User: The target is a MaoC-like domain-containing protein from Pseudomonadota.

Target sequence: MPTLVYFEDLEVGSVHVGSNCTCDEAEMLDFALKNDPWPFHLDLVAAAQSPFGERIASGGFIVTLWYRSLIEVYNTNHRRWVFLGGFDWKLKFVRPLRAGDSVQARLVVKDKRVSNKPGRGIVTLSTELRSQESEVVCTVEVIVMVSTRGEP

Starting binder: MSEKEIIEMAKEETRKAVRKIVSPENAGKIIDATVVLKNSLPEKAYYMFVAKAGDEYFLALVIVDKASDEIEYLKASKHPRRTAERLLNN

The two are predicted to dock like this:
Amino acid sequence: MPTLVYFEDLEVGSVHVGSNCTCDEAEMLDFALKNDPWPFHLDLVAAAQSPFGERIASGGFIVTLWYRSLIEVYNTNHRRWVFLGGFDWKLKFVRPLRAGDSVQARLVVKDKRVSNKPGRGIVTLSTELRSQESEVVCTVEVIVMVSTRGEP
Amino acid sequence: MSEKEIIEMAKEETRKAVRKIVSPENAGKIIDATVVLKNSLPEKAYYMFVAKAGDEYFLALVIVDKASDEIEYLKASKHPRRTAERLLNN
């Protein structure tokens, strides 16, 4: 049984590092072909002629890597954050990501406050998704609700 | 046309495109093209092929208009062997 992490357990300023995720070419291309099928995300010739000069990952695929990197911050056999939902996202795409690159999330509990609704607190989570060269590829700031102790 | 027939048409057009860019030492080689990714939407079908001619590998994007069953986009380019083989095994 995992230890539940409630609103009261989260410390402002605490740092949580996700797993390293590879930008796999096949996954990147499959995502683009299904969801974002512009030639500059798929065709190397078109990509070379684009403003990026190379084939880059769809922004949405980068977001999937952000999720993937953070799975084991939130949910393992030992630990589960008691999320009740989220409602505000701020995304900033800072640098392109290419097949063969890797990324790792660095999440900071930026702020927390008591909700006017019973049984929950409001937490701001600030994430930098960083490449193998320690450069920021994407930032994701989310405002989420986390259960307080004694609530289902 | 069935999806199978469309893929075979796209495969043949991919082979033709690859013949135009293959290196001289491989010009007479058989071109083997395999669909490695596909997505069929209501109006368009999207295919990616890996092609091989001798020791050269290629990646192609083919987009088919489903109302006409005609290719509206086809581009092939040389592709590194290692990553082409990963796509074939995906």
């Amino acid at each position: 049984m995992p230890t539940l992490v409630y609103f009261e357990d989260l410390e402002v300023g605490s740092v949580h590092v996700g797993s390293n995720c590879t930008c796999d070419e096949a996954e990147m291309l499959d995502f683009a072909l299904k969801n974002d099928p512009w030639p500059f995300h798929l065709d190397l010739v078109a990509a070379a002629q684009s403003p990026f000069g190379e084939r880059i990952a769809s922004g949405g695929f980068i977001v999937t890597l952000w999720y993937r990197s953070l799975i084991e911050v939130y949910n393992t056999n030992h630990r589960r954050w008691v999320f009740l939902g989220g409602f505000d996202w701020k995304l900033k795409f800072v640098r392109p990501l290419r097949a063969g690159d890797s990324v790792q999330a660095r999440l900071v509990v930026k702020d927390k406050r008591v909700s006017n609704k019973p049984g929950r607190g409001i937490v701001t989570l600030s994430t930098e998704l960083r490449s193998q060269e320690s450069e920021v590829v994407c930032t994701v700031e989310v405002i989420v609700m986390v259960s307080t102790r004694g609530e289902p | 046309m069935s999806e199978k027939e469309i893929i075979e048409m796209a495969k043949e057009e991919t082979r033709k495109a690859v013949r135009k860019i293959v290196s001289p030492e491989n010009a007479g080689k058989i071109i083997d093209a395999t669909v490695v990714l596909k997505n069929s939407l209501p109006e368009k079908a999207y295919y990616m092929f890996v092609a091989k001619a001798g020791d050269e590998y290629f990646l192609a994007l083919v987009i088919v208009d489903k109302a006409s069953d005609e290719i509206e986009y086809l581009k092939a380019s040389k592709h590194p062997r290692r990553t082409a083989e990963r796509l074939l095994n995906n």

Reply: Every structure described here, and every gain, loss or tie, is a computational estimate rather than a measurement.

User: Is the binder mutation Leu59→Met a help, a hindrance, or neither?

Reply: Neither, by prediction. On strand 3, Leu59 only grazes the target's Leu29 and Arg55, and methionine grazes just Leu29, so little seems at stake. The starting design remains the baseline.

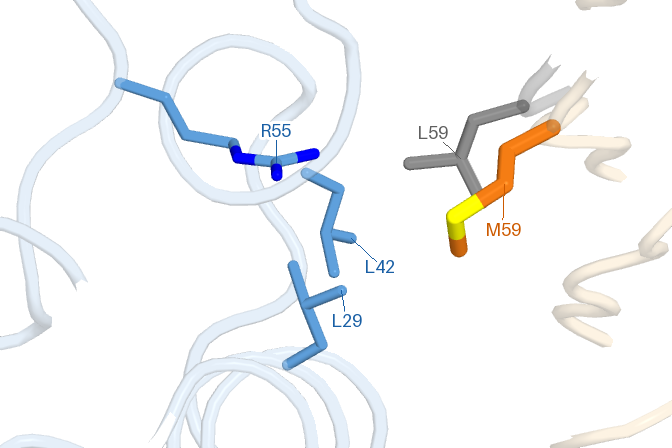
Leu59→Met near target Leu29, Leu42 and Arg55, with the old side chain gray, the new one orange and target residues blue. The close-ups each come from a single predicted structure, whose polar contacts are dashed; the text counts only contacts that most of the models share.

User: Do Asn39→Glu, Tyr73→Asn and Leu87→His undermine what the baseline does well?

Reply: Yes, predicted binding worsens, and the mutant cannot be placed reliably. In the baseline, Asn39 on strand 1 hydrogen-bonds to the backbone of target Leu33. Tyr73 on strand 4 lies against target Pro39 and hydrogen-bonds to Asp43, while Leu87 on helix 2 covers target Ala26 and Leu29. Any of the three changes could be responsible.

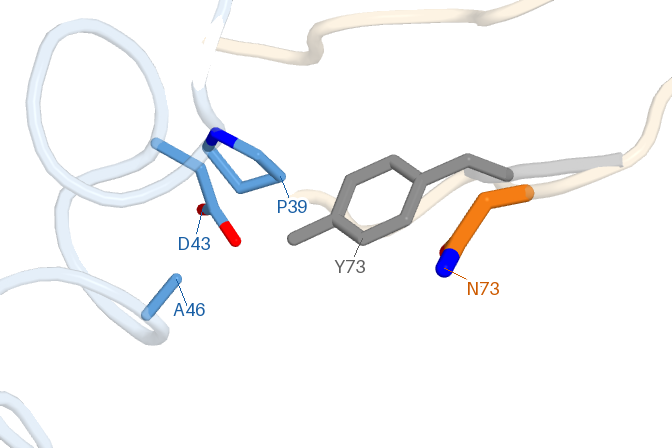
Tyr73→Asn, laid onto the earlier design's pose, with target Pro39, Asp43 and Ala46.

User: Does His79→Leu improve recognition of the target?

Reply: No, predicted recognition is about the same. The loop histidine hydrogen-bonds to target Glu25, whereas leucine finds no lasting contact. That bond appears dispensable, and the baseline stays.

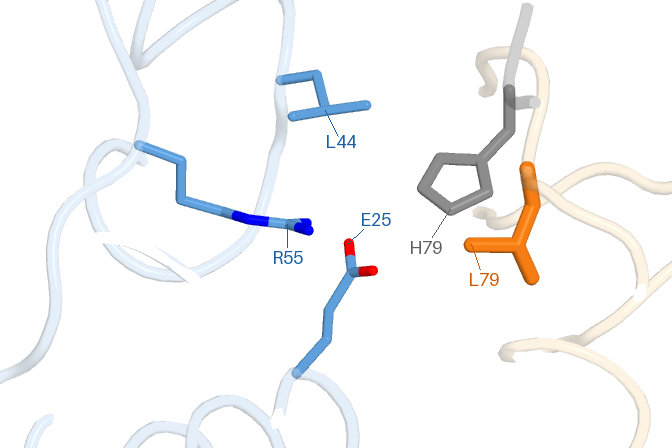
His79→Leu with target Glu25, Leu44 and Arg55.

User: Would Tyr46→Ala be a step backward?

Reply: Yes, binding is expected to worsen, and no dependable pose emerges. Tyr46 on strand 2 rests against the target's Leu33 and Pro37. A methyl group is probably too small to cover that nonpolar patch.

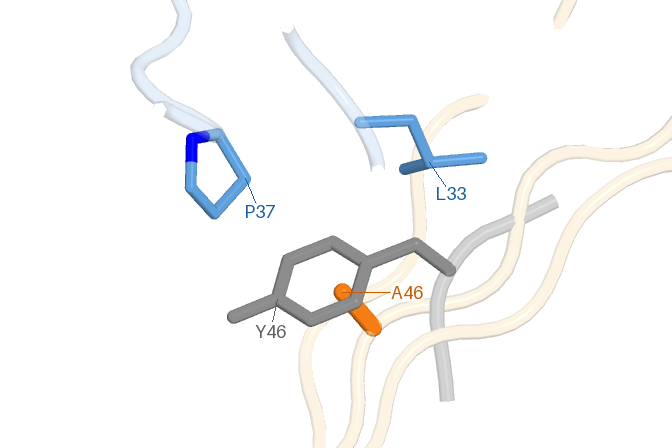
Tyr46→Ala with target Leu33 and Pro37.

User: With Tyr46→Met, Leu61→Phe and Tyr73→Asp, would the complex be more or less stable?

Reply: Less stable, by prediction, with an uncertain pose. Both tyrosine rings go, and Leu61 on strand 3 grows where it meets target Pro39, Leu42 and Asp43. Placing aspartate near the target's Asp43 could cause repulsion, but the effects cannot be separated.

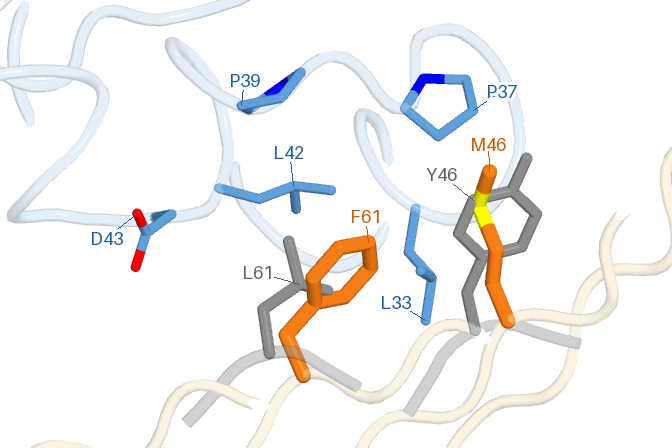
Leu61→Phe and Tyr46→Met with target Leu33, Pro37, Pro39, Leu42 and Asp43.

User: Give a verdict on Asn39→Trp: tighter, looser, or the same?

Reply: Looser, the prediction says, with no clear binding arrangement. Asparagine fits against target Leu33 and Lys34 while bonding to the backbone. The bulky indole probably cannot reproduce that geometry.

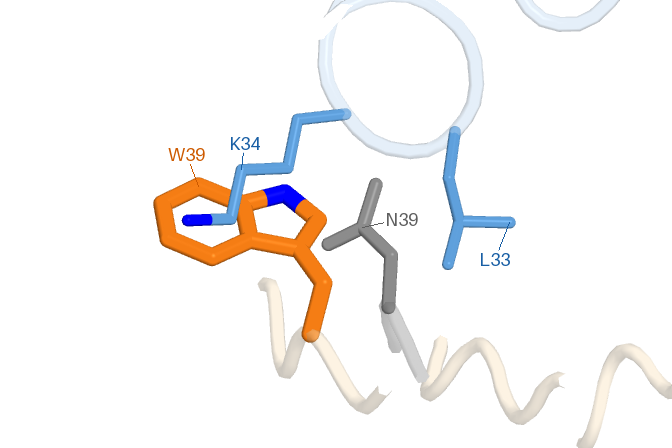
Asn39→Trp with target Leu33 and Lys34.

User: Are Leu59→Met, Lys75→Asn and Lys78→Pro together a help or a hindrance?

Reply: A predicted help, and all three enter the baseline. On strand 4, Lys75 leans on target Asp43 and Val45, while asparagine gains a hydrogen bond to Asp43. Position 78 only brushes target Leu44 either way, and Met59 stays marginal. The new bond is a plausible cause, but neither Asn75 nor Pro78 is tested alone.

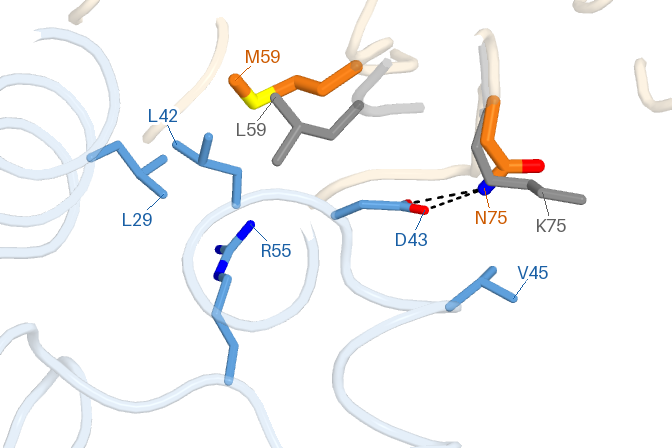
Lys75→Asn and Leu59→Met with target Leu29, Leu42, Asp43, Val45 and Arg55.

User: Does Leu37→Ala undermine this new baseline?

Reply: Yes, predicted binding weakens. The binder's Leu37, on strand 1, nestles against target Leu29, Asp30 and Leu33. Alanine scarcely reaches Asp30 and Leu33 and loses Leu29, suggesting that this spot needs nonpolar bulk.

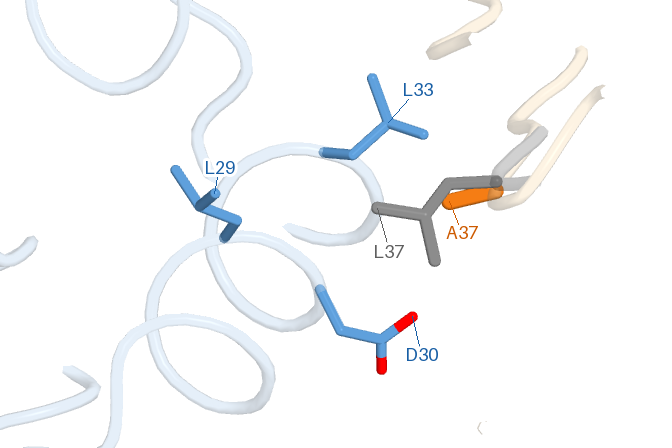
Leu37→Ala with target Leu29, Asp30 and Leu33.

User: Does Leu37→Ile improve recognition?

Reply: No, computed recognition holds level. Isoleucine keeps leucine's partners and adds target Lys34, while the binder's Leu61 loses contact with target Asp43. Similar greasy bulk seems to serve equally well. Leucine stays.

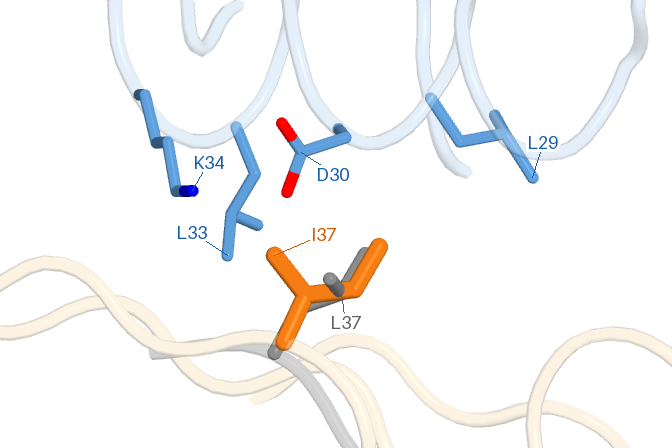
Leu37→Ile with target Leu29, Asp30, Leu33 and Lys34.

User: Would Leu87→Met be a step backward?

Reply: No, the prediction is more like standing still. Both side chains sit against target Ala26. Elsewhere, binder contacts with target Leu33 reshuffle, and the binder's Thr83 loses its hydrogen bond to target Glu25. The baseline is unchanged.

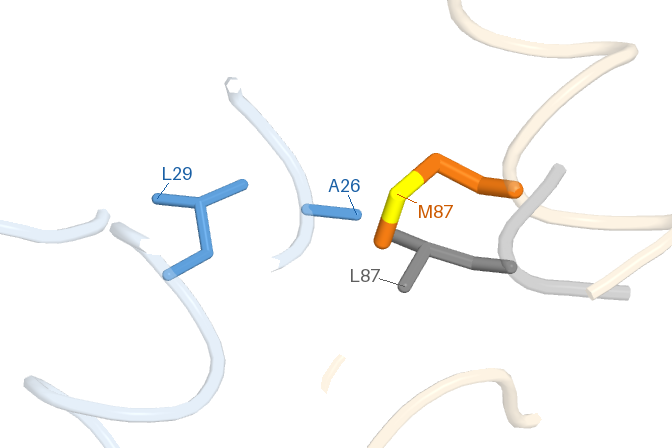
Leu87→Met with target Ala26 and Leu29.

User: Would Leu61→Phe, Ser77→Asn and His79→Asn make the complex more or less stable?

Reply: Less stable, as modelled. Phe61 keeps leucine's contacts and adds target Leu33, and Asn77 on strand 4 bonds to target Asp43, which serine only skims. However, His79 in this baseline bonds to target Glu25 and Arg55 and rests on Leu44, whereas Asn79 merely brushes Leu44. No single mutation can be blamed, and the added contacts do not make this a better design.

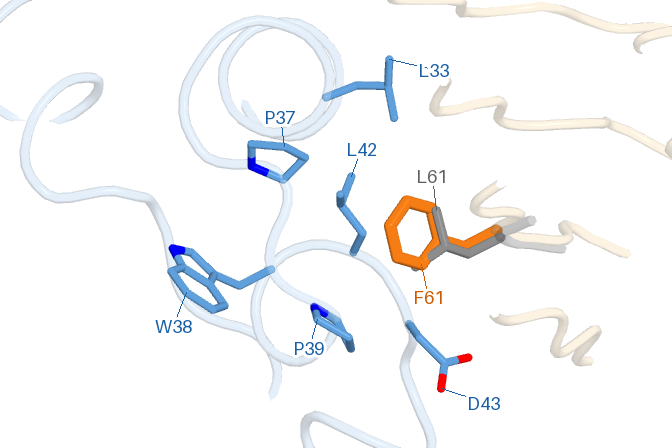
Leu61→Phe with target Leu33, Pro37, Trp38, Pro39, Leu42 and Asp43.

User: Is binding tighter, looser, or the same with Lys38→Tyr?

Reply: The same, by prediction. Either residue at this strand 1 position hardly meets target Leu33, so the ring apparently has little to work with. Lysine stays.

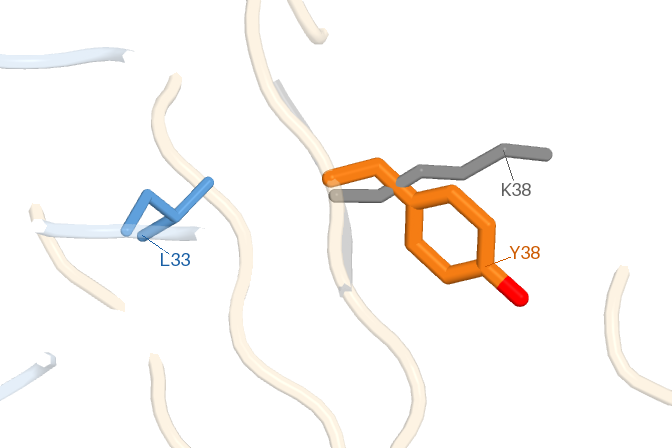
Lys38→Tyr with target Leu33.

User: What is your verdict on Tyr73→Ala: help, hindrance, or neither?

Reply: A large predicted hindrance, leaving no trustworthy pose. Tyrosine offers a ring to target Pro39 and a hydrogen bond to Asp43, and alanine can supply neither. This suggests an anchoring role, consistent with the earlier losses in mutants carrying asparagine or aspartate here.

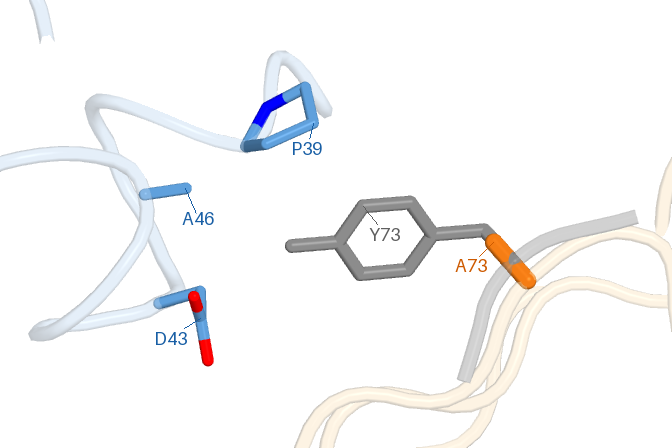
Tyr73→Ala with target Pro39, Asp43 and Ala46.

User: Does His79→Leu undermine the present baseline, with its Met59, Asn75 and Pro78?

Reply: No, it builds on it with a large predicted gain, and Leu79 is carried forward. Histidine's bonds to target Glu25 and Arg55 and its contact with Leu44 give way to light touches on Glu25 and Leu29. The binder's Met48 gains target Leu29 and its Ser77 gains Leu44, while other contacts slip away. These shifts do not readily explain the gain. The same mutation is neutral in the starting design, so its value seems to depend on the surrounding sequence.

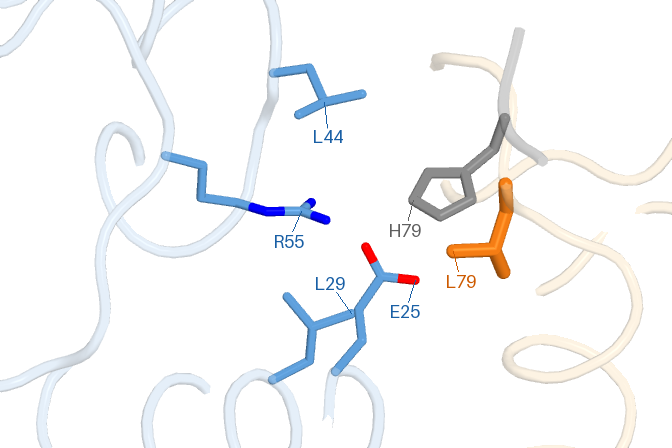
His79→Leu with target Glu25, Leu29, Leu44 and Arg55.

User: Does Asn39→Asp improve recognition?

Reply: No, predicted recognition worsens sharply, and the pose becomes uncertain. Asn39 here bonds to the backbone of target Leu33 and Lys34. Aspartate is nearly the same size but lacks the amide's ability to donate hydrogen bonds. Together with the tryptophan result and the glutamate-bearing mutant, this points to a need for a compact, neutral donor.

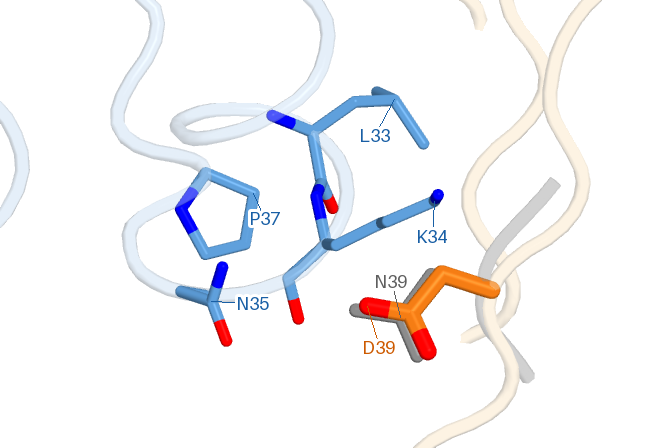
Asn39→Asp, laid onto the earlier design's pose, with target Leu33, Lys34, Asn35 and Pro37.

User: Would Leu87→Phe be a step backward?

Reply: No, it is a predicted step forward, and Phe87 joins the baseline. Leucine here contacts target Ala26, while phenylalanine spans both Ala26 and Leu29. The broad, rigid ring probably covers this nonpolar helix face better than leucine or flexible methionine.

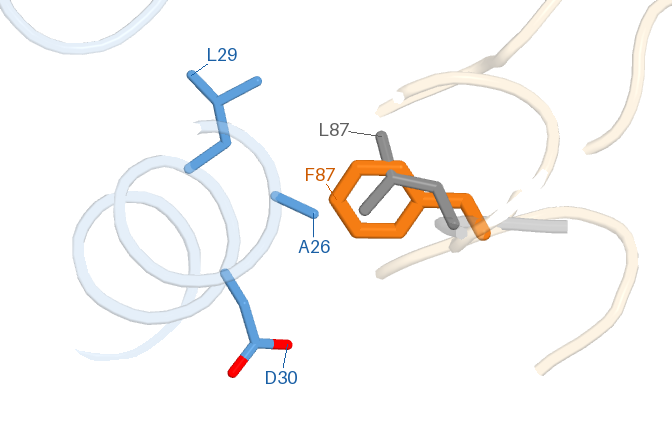
Leu87→Phe with target Ala26, Leu29 and Asp30.

User: With Leu37→Met, Leu61→Glu and Ser77→Val, is the complex more or less stable?

Reply: Much less stable, by prediction, and without a credible pose. In the baseline, Leu37 meets target Asp30 and Leu33, Leu61 meets target Pro39 and Leu42, and Ser77 meets target Leu44. Glutamate would put a negative charge on a greasy patch beside target Asp43, a likely problem, though the other mutations may contribute.

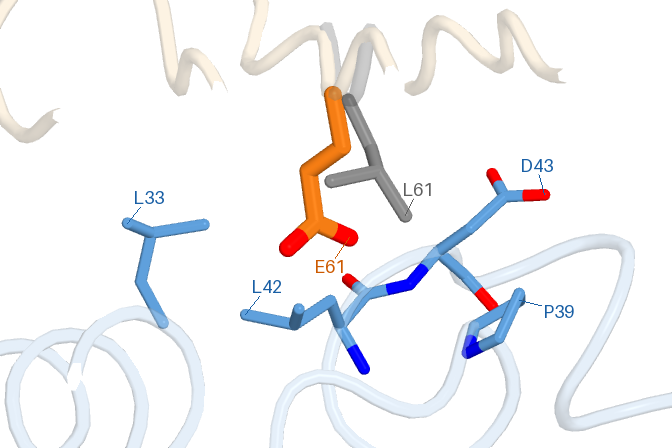
Leu61→Glu, laid onto the earlier design's pose, with target Leu33, Pro39, Leu42 and Asp43.

User: Do Met48→Leu, Pro78→Lys and Phe87→Val give tighter, looser, or the same binding?

Reply: Far looser, according to the prediction. Position 48 on strand 2 trades target Leu33 for Leu29, and position 78 still only grazes target Leu44. Val87 loses target Ala26 and scarcely reaches Leu29. Other contacts come and go, including loss of the bond from binder Thr83 to target Glu25. Shrinking position 87 is a plausible cause, but it is not isolated.

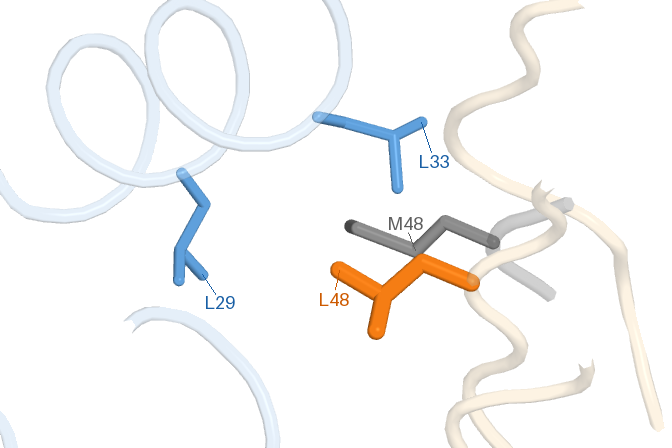
Met48→Leu with target Leu29 and Leu33.

User: Which design comes out best, and what does this target want?

Reply: The best carries Leu59→Met, Lys75→Asn, Lys78→Pro, His79→Leu and Leu87→Phe. It is predicted to bind far better than the start, with a confidently modelled interface.

Final binder: MSEKEIIEMAKEETRKAVRKIVSPENAGKIIDATVVLKNSLPEKAYYMFVAKAGDEYFMALVIVDKASDEIEYLNASPLPRRTAERFLNN

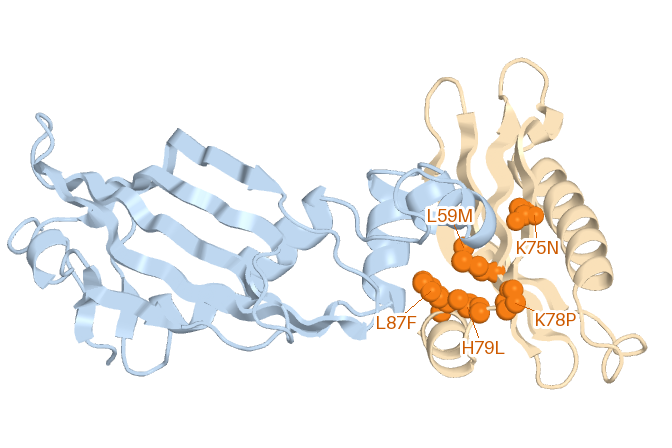
The whole final complex, with the target pale blue, the binder pale orange and side chains that differ from the start as orange spheres.

The predictions favor nonpolar cover for the target's Ala26, Leu29, Leu33, Pro37, Pro39 and Leu42. On the binder, that means leucine or isoleucine at 37, tyrosine at 46 and phenylalanine at 87. Met48 and Leu61 complete the cover, though they are only varied in combinations.

They also favor well-placed, neutral hydrogen-bond donors: binder Asn39 for the backbone of target Leu33 and Lys34, and binder Tyr73 and Asn75 for target Asp43. At the rim, binder Thr83 bonds to target Glu25 and binder Arg86 forms a salt bridge with target Asp24, though neither is tested by mutation. Leucine is preferred at binder position 79 once Met59, Asn75 and Pro78 are present, while the single swaps at 38 and 59 matter little.

The predictions argue against trimming binder positions 37, 46 or 73 to alanine, and against a bulky or acidic residue at 39. More tentatively, they discourage acidic residues at 61 and 73, near the target's Asp43, and a small side chain at 87.